# Shaping a nanobody against a SusC/RagA family protein

The target is a TonB-linked outer membrane protein of the SusC/RagA family, from Marinilabiliaceae. The sequence used here may represent just one domain.

Target sequence: MKKALLLFAMVTFMSMSSFTGEKNNKAKATVVAKTSINGSVMDETTGETLVGVEVILEGTDLKTYTDFDGHFTFDGVSVGKYTVNAKLISYNEIKGRELKVEASTHNHIAFKMKQANK

Starting binder, a 125-residue nanobody (VHH): QVQLQESGGGLVQPGGSLRLSCAASGFTISTYNMGWFRQAPGKEREFVAASYARGGITNYADSVKGRFTISTDNAKNTVYLQMNSLNSGDTAVYYCAAIPSSPDSKTKGRRRVYWGQGTQVTVSS

Predicted complex (target, then binder):
Amino acid sequence: MKKALLLFAMVTFMSMSSFTGEKNNKAKATVVAKTSINGSVMDETTGETLVGVEVILEGTDLKTYTDFDGHFTFDGVSVGKYTVNAKLISYNEIKGRELKVEASTHNHIAFKMKQANK
Amino acid sequence: QVQLQESGGGLVQPGGSLRLSCAASGFTISTYNMGWFRQAPGKEREFVAASYARGGITNYADSVKGRFTISTDNAKNTVYLQMNSLNSGDTAVYYCAAIPSSPDSKTKGRRRVYWGQGTQVTVSS
Repeated sequence: MKKALLLFAMVTFMSMSSFTGEKNNKAKATVVAKTSINGSVMDETTGETLVGVEVILEGTDLKTYTDFDGHFTFDGVSVGKYTVNAKLISYNEIKGRELKVEASTHNHIAFKMKQANK
Repeated sequence: QVQLQESGGGLVQPGGSLRLSCAASGFTISTYNMGWFRQAPGKEREFVAASYARGGITNYADSVKGRFTISTDNAKNTVYLQMNSLNSGDTAVYYCAAIPSSPDSKTKGRRRVYWGQGTQVTVSS
């Protein structure tokens, strides 16, 4: 049933594109589905939750910081593939962590960061 | 039994300074990560600054870097937030927070966040 639903959704999407009858290339490039990303960051060795970690969705202007429990949230994220980076002073930066964001599913990512030169 | 007592909030003019204090009891701050968060009316709580138990490691939100300084005094078991060059965007209730720097076997690896009562900072001309 999920496969059939996905196929139906893709056909509907293509039909909606042709349904407008008006050629607006910007409209075809825009994905209107918005969702959120939730995540966590902890010290790889100690399990310490890391507060104030700068988390960036690469290729966007979206940036947030982890809460005191090591959690973070991005809201209003369009569906698609993203690279997520995490940075904290005295820790090795995490770069290139990929995440596929989907409209109707929870989008979760967890980082374990290693202390720099420790 | 863990308690965090905040003080030092108040009314200040733009460009002014305040120093917030958070006196801790029931634990030794040298084994805890200490932090400051703030919440303006109608907004979600946001990170301001943190001091990690590991030797002087500190971190700041971009909006306060260069203006705010977190520090600790282990002898007084107190954490401070020095706030300089204040502007209207800094108006909020400021909360002190604490979490053990390592998992506690008593809590089976889960760590509890302790919060102070908050202190109001108002920046107005």

The site combines target strand residues G52, E54, K63, Y65 and D67 with target loop residues T46, G47, E48, V51, F68, D69, L88, I89, S90 and Q115. Numbering runs sequentially along each chain, without an antibody scheme, and residues belong to the binder unless marked as the target's.

All structures here are computed, so every effect on binding is a prediction rather than a measurement. Each mutant is built on and compared with the reference, the best design so far. At first that is the starting nanobody, which the modeling cannot place reliably on the target.

## 1. N33R+S101N+R111H

Problem: N33 in CDR1 and S101 and R111 in CDR3 have no established contacts. What happens when a positive charge moves from CDR3 to CDR1?

Solution: The mutant is predicted to bind worse. It also lacks a dependable pose, so contacts cannot explain the drop.

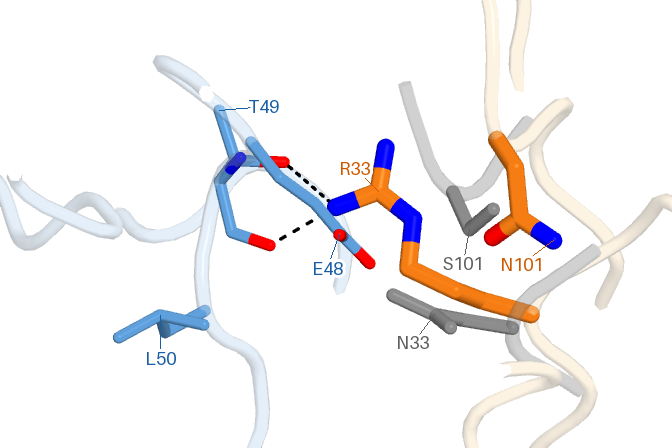
N33R and S101N with target E48, T49 and L50; in all close-ups, old side chains are gray, new ones orange and target residues blue. Here and below, any dashes link polar atoms that lie close in one sampled model; a bond that most other predictions lack is treated as absent in the text.

## 2. A97D+R111Q

Problem: Neither A97 nor R111, both in CDR3, has a known partner. Does a more negative loop suit the target?

Solution: Predicted binding is reduced. The placement remains uncertain, leaving no structural basis for blaming either mutation.

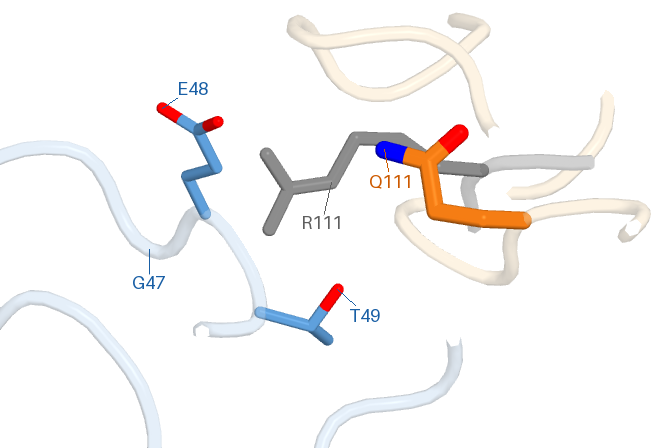
R111Q with target G47, E48 and T49.

## 3. G35T+N59Y

Problem: G35 in CDR1 and N59 in CDR2 also lack defined contacts. What do larger side chains do here?

Solution: This mutant is expected to be a weaker binder. It finds no settled position on the target, and the cause is unclear.

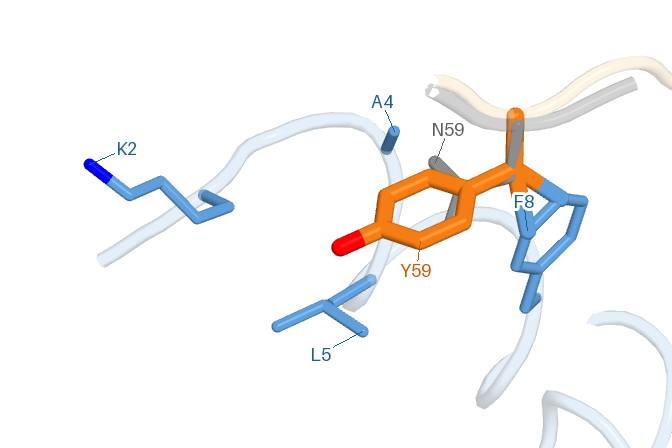
N59Y with target K2, A4, L5 and F8.

## 4. S101H+P103L

Problem: S101 and P103 lie in CDR3, with no partners assigned. How do a histidine and a more flexible leucine fare?

Solution: Predicted binding is essentially unchanged, so the reference stays. H101 forms a hydrogen bond to target E48, while L103 makes no lasting contact. One new hydrogen bond does not guarantee a gain.

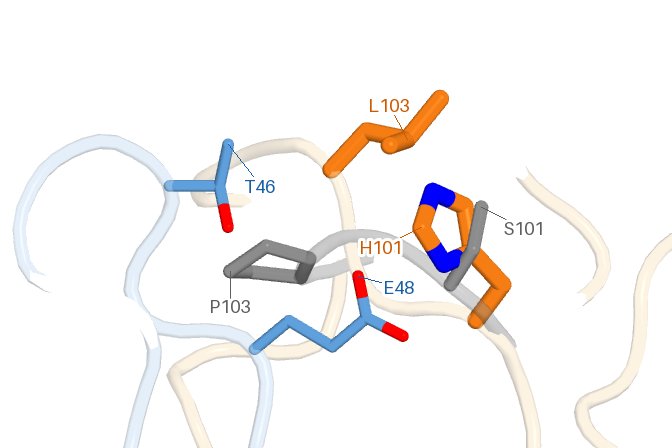
P103L and S101H with target T46 and E48.

## 5. I99G+K106V+V113I

Problem: I99, K106 and V113 are CDR3 residues without established contacts. What follows from removing one side chain, dropping a charge and adding a carbon?

Solution: The mutant is predicted to bind far better and becomes the reference, carrying all three mutations forward. I113 packs against target F68 and D69, G99 grazes target F68, and V106 has no consistent partner.

Glycine may clear room for the target's aromatic ring while isoleucine supplies a greasy surface beside it. The three mutations arrive together, however, so none can take the credit alone.

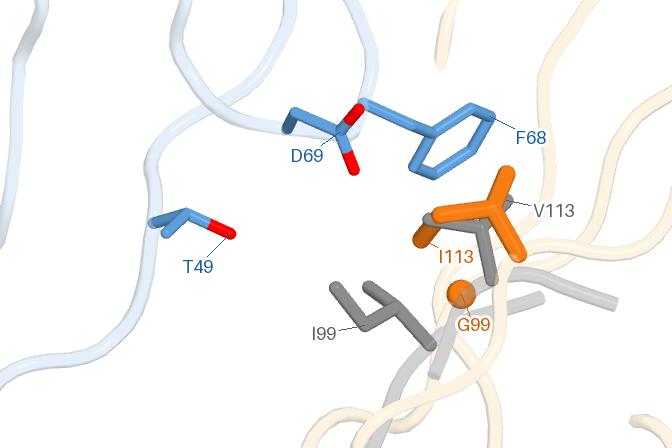
V113I and I99G with target T49, F68 and D69.

## 6. M34Y+T58M

Problem: M34 in CDR1 only brushes target F68, as T58 in CDR2 does target I89. Can bigger residues make more of these contacts?

Solution: Predicted binding is weaker. Both new side chains remain marginal to the interface, but contacts shift elsewhere. Y52 gains packing on target L50, and P100 gains a backbone hydrogen bond to target T49.

Meanwhile, N33 and R54 lose hydrogen bonds to target E48 and Y91 respectively, and F47 leaves target V51. Position 34 usually points into a nanobody's core, so tyrosine there may disturb the binding face indirectly.

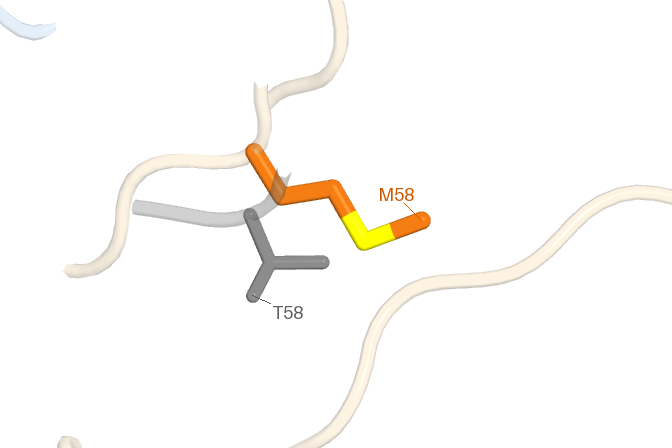
T58M, with no target residue near enough to draw.

## 7. Y52W+I57L+S101N

Problem: In CDR2, Y52 packs on target V51 and hydrogen bonds to its backbone, while I57 skims target I89 and S90. S101 lightly touches target E48. How does this combination, with its larger ring, compare?

Solution: It is predicted to bind worse. W52 packs against target L50, V51 and L88, L57 rests on target S90, and N101 stays at the edge of target E48. The backbone hydrogen bond is gone, which suggests that extra hydrophobic contact may not repay the loss of tyrosine's polar link.

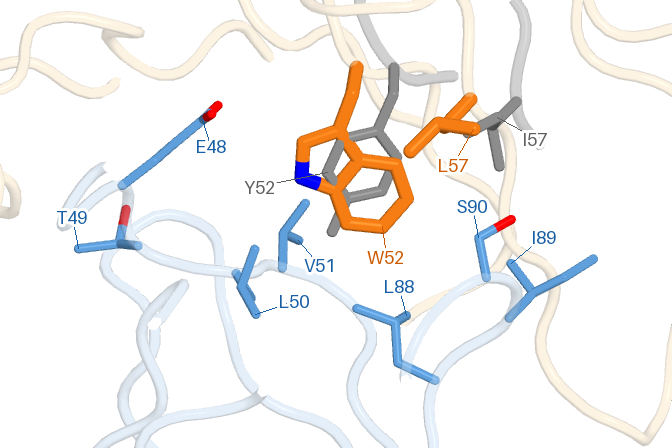
Y52W and I57L with target E48, T49, L50, V51, L88, I89 and S90.

## 8. N59D+S101A

Problem: N59 hydrogen bonds to the backbone of target G52 and packs on target L88, while S101 just reaches target E48. What do an acid and an alanine change?

Solution: Predicted binding is sharply reduced, and the pose is no longer reliable. Aspartate resembles asparagine in shape, but cannot normally donate a side-chain hydrogen bond, and it would bring a charge beside the target's leucine. That is a plausible cause, though S101A may contribute.

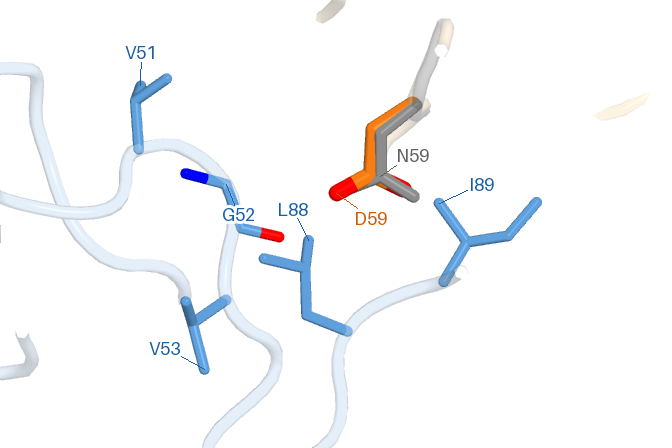
N59D with target V51, G52, V53, L88 and I89.

## 9. I57T+P100K

Problem: I57 sits lightly against target I89 and S90, and P100 in CDR3 has no steady partner. What is the effect of making both more polar?

Solution: Predicted binding is improved, and both mutations enter the reference. T57 only grazes target S90, and K100 makes no persistent contact, so the interface offers little explanation. Threonine may suit a partly exposed position, or replacing proline may relax CDR3.

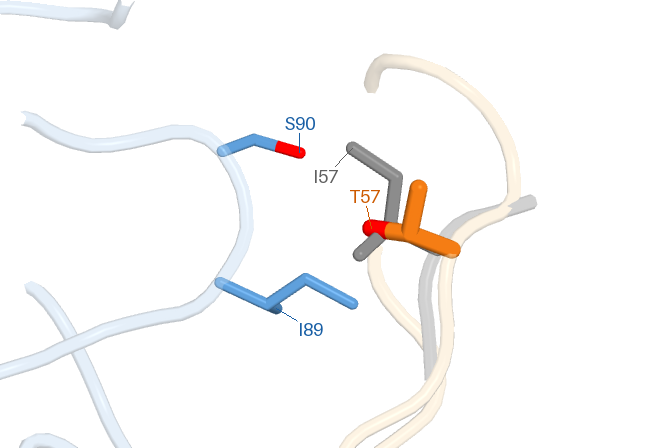
I57T with target I89 and S90.

## 10. N33A+A97L

Problem: N33 hydrogen bonds to target E48, and A97 packs against target F68. Can a polar contact be traded for more hydrophobic bulk?

Solution: The mutant is expected to be a much weaker binder, with no dependable pose. Alanine cannot make the side-chain hydrogen bond, and leucine may crowd the target's phenylalanine. Either could account for the loss.

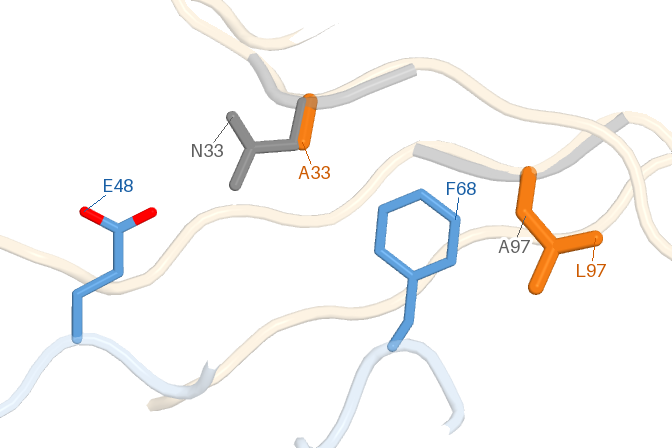
N33A and A97L with target E48 and F68.

## 11. A97M+P103Q

Problem: A97 lies against target F68, and P103 now packs on target G47. How do two longer, flexible side chains fit?

Solution: Predicted binding is far weaker, and the binder loses its defined placement. Both leucine and methionine at 97 now accompany large losses, pointing to limited room beside target F68. Removing the proline could also unsettle CDR3.

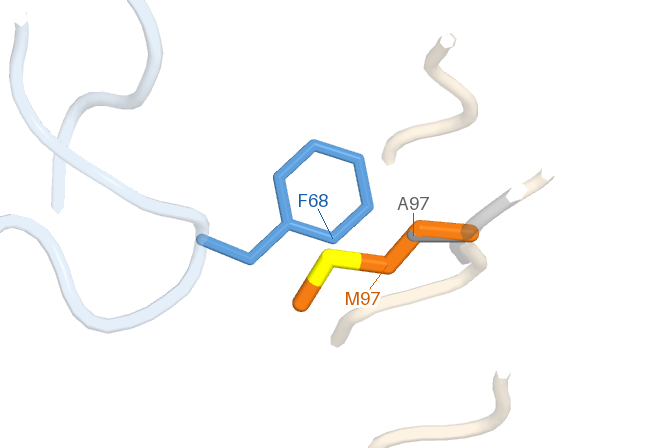
A97M with target F68.

## 12. N59T+S101R

Problem: N59 hydrogen bonds to the backbone of target G52, and S101 now packs on target E48. What do threonine and arginine offer these partners?

Solution: Predicted binding is about the same, and the reference is kept. T59 preserves the hydrogen bond and packs on target G52 and L88, while A50 gains contact with target V51. R101 merely brushes target E48 and T49, forming no salt bridge.

Set beside the aspartate in mutant 8, this suggests that position 59 needs a neutral hydrogen-bonding group more than asparagine itself.

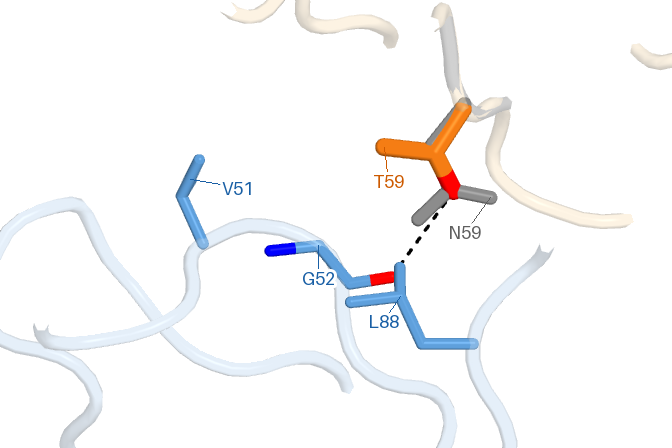
N59T with target V51, G52 and L88.

## 13. N33G+G99S+R111K

Problem: N33 hydrogen bonds to target E48, G99 grazes target F68, and R111 lightly touches target T49, F68 and D69. How much do these modest changes in size matter?

Solution: The mutant is predicted to bind much worse and cannot be placed with confidence. Glycine removes the side chain that bonds to target E48, serine may intrude on the space near target F68, and lysine lacks arginine's broad charged tip. Their separate effects are unknown.

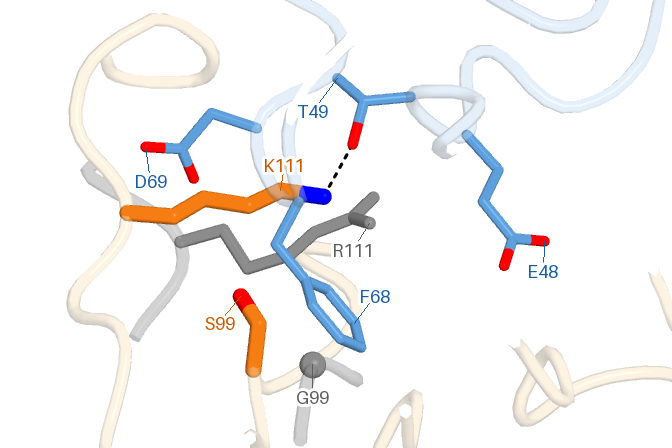
R111K and G99S with target E48, T49, F68 and D69.

## 14. P103R+R111G+I113F

Problem: P103 packs on target G47, R111 skims target T49, F68 and D69, and I113 packs on the last two. What comes of relocating the arginine and adding a ring?

Solution: Predicted binding is reduced. F113 keeps both of isoleucine's partners, but R103 only brushes target T46 and G47, and G111 retains just a faint contact with target D69. The cost may come from looser packing at 103 or from losing a positive charge near the target's aspartate.

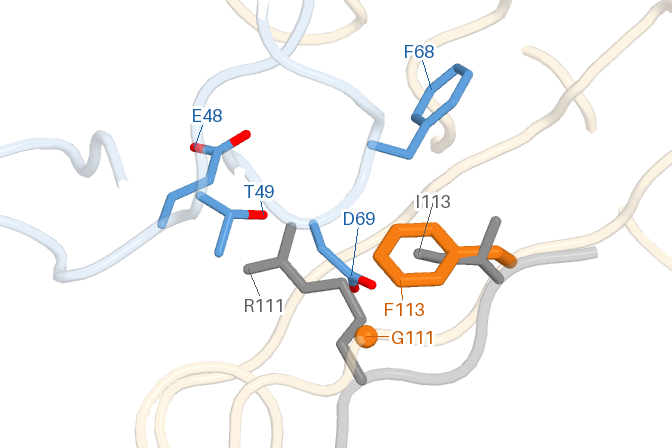
I113F and R111G with target E48, T49, F68 and D69.

## 15. M34F+G35L

Problem: M34 and G35 in CDR1 each make only glancing contact with target F68. How does more hydrophobic bulk sit here?

Solution: A much weaker binder is expected, and no reliable pose remains. Leucine may occupy space that target F68 needs. Phenylalanine at 34 may also strain the core, as suspected for tyrosine in mutant 6.

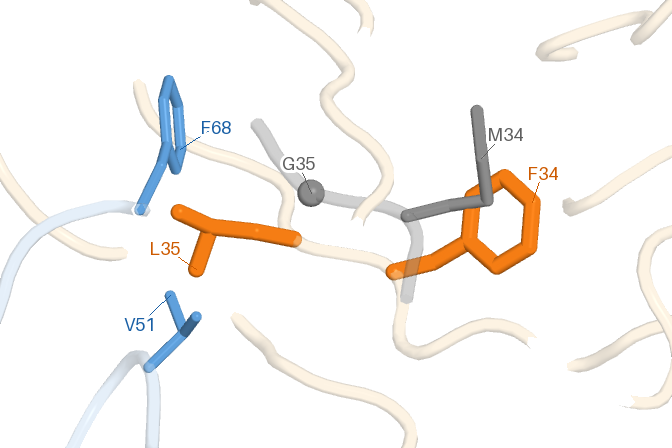
G35L and M34F with target V51 and F68.

## 16. G35A+K108R

Problem: G35 barely reaches target F68, and K108 in CDR3 has no regular partner. What do an added methyl group and a swap of basic residues do?

Solution: The mutant is predicted to bind better and becomes the reference with both mutations. A35 packs against target F68, and T57 gains packing on target I89. R108 still makes no steady contact.

Alanine is the likelier contributor, although it is not tested alone. A methyl group seems to fill a gap that leucine would overfill.

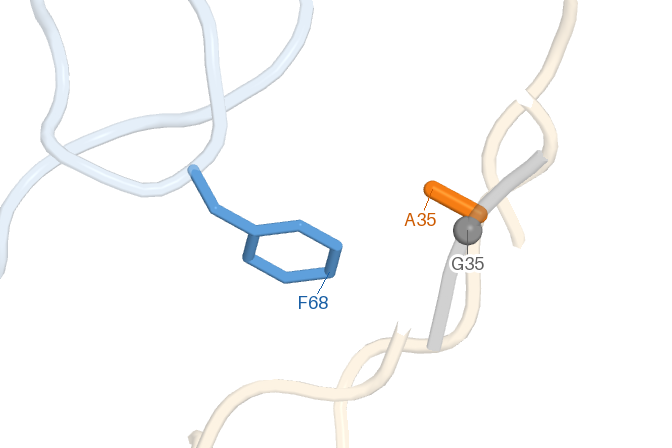
G35A with target F68.

## 17. N33Y+S105N+V106N

Problem: N33 hydrogen bonds to target E48 and packs on target F68. In CDR3, S105 brushes target E48, and V106 now packs on target G47. How do a tyrosine and two asparagines serve this patch?

Solution: Predicted binding is greatly reduced, and the pose becomes uncertain. Tyrosine may be too long to reproduce asparagine's contacts, while N106 makes a hydrophobic packing position polar. Every replacement of N33 accompanies a loss, though always alongside other mutations.

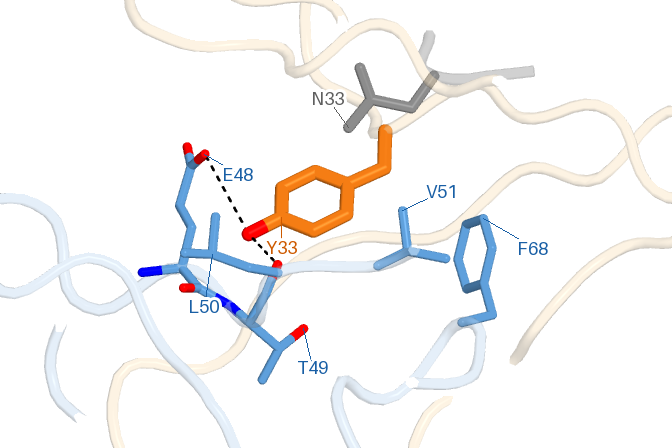
N33Y with target E48, T49, L50, V51 and F68.

## What this target wants

The best design is mutant 16, which carries G35A+I57T+I99G+P100K+K106V+K108R+V113I. It has a confidently modeled interface and is predicted to bind far better than the start.

Final sequence: QVQLQESGGGLVQPGGSLRLSCAASGFTISTYNMAWFRQAPGKEREFVAASYARGGTTNYADSVKGRFTISTDNAKNTVYLQMNSLNSGDTAVYYCAAGKSSPDSVTRGRRRIYWGQGTQVTVSS

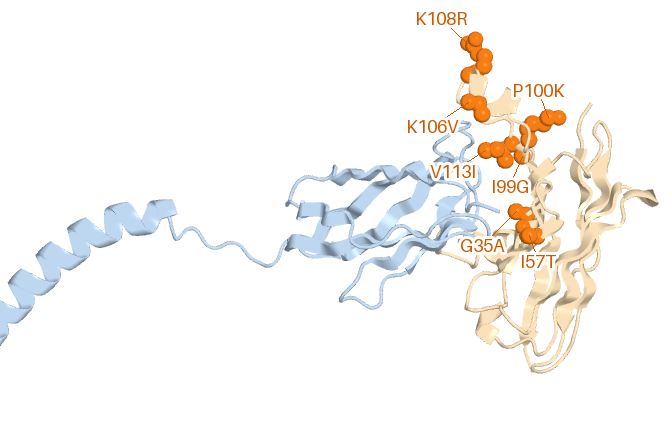
The final complex, with the target pale blue, the binder pale orange and side chains that differ from the start as orange spheres.

Above all, the predictions favor a close fit around target F68, which N33, A35, F37, A97 and I113 pack against. They favor alanine at 35 and 97, glycine at 99 and a hydrophobic residue at 113. Framework residues extend this surface: F37 also meets target V51 and D67, F47 covers target V51, G52 and Y65, and A61 rests on target Y65. At the edges, V106 packs on target G47 and T57 on target I89.

The favored polar contacts are N33 to target E48, Y52 to the backbone of target V51, and asparagine or threonine at 59 to the backbone of target G52. R111 forms a salt bridge with target D69, and R54 hydrogen bonds to target Q115. D62 forms a salt bridge with target K63 and a backbone hydrogen bond with target Y65, although it also lies near the like charge of target E54.

The predictions argue against bulky residues at 35 and 97, aromatic rings at 34, tryptophan at 52, an acid at 59, and replacing N33 or R111. Because every mutant combines several mutations, these preferences remain inferences. Together they favor leaving room for the target's phenylalanine and preserving the hydrogen bonds around it.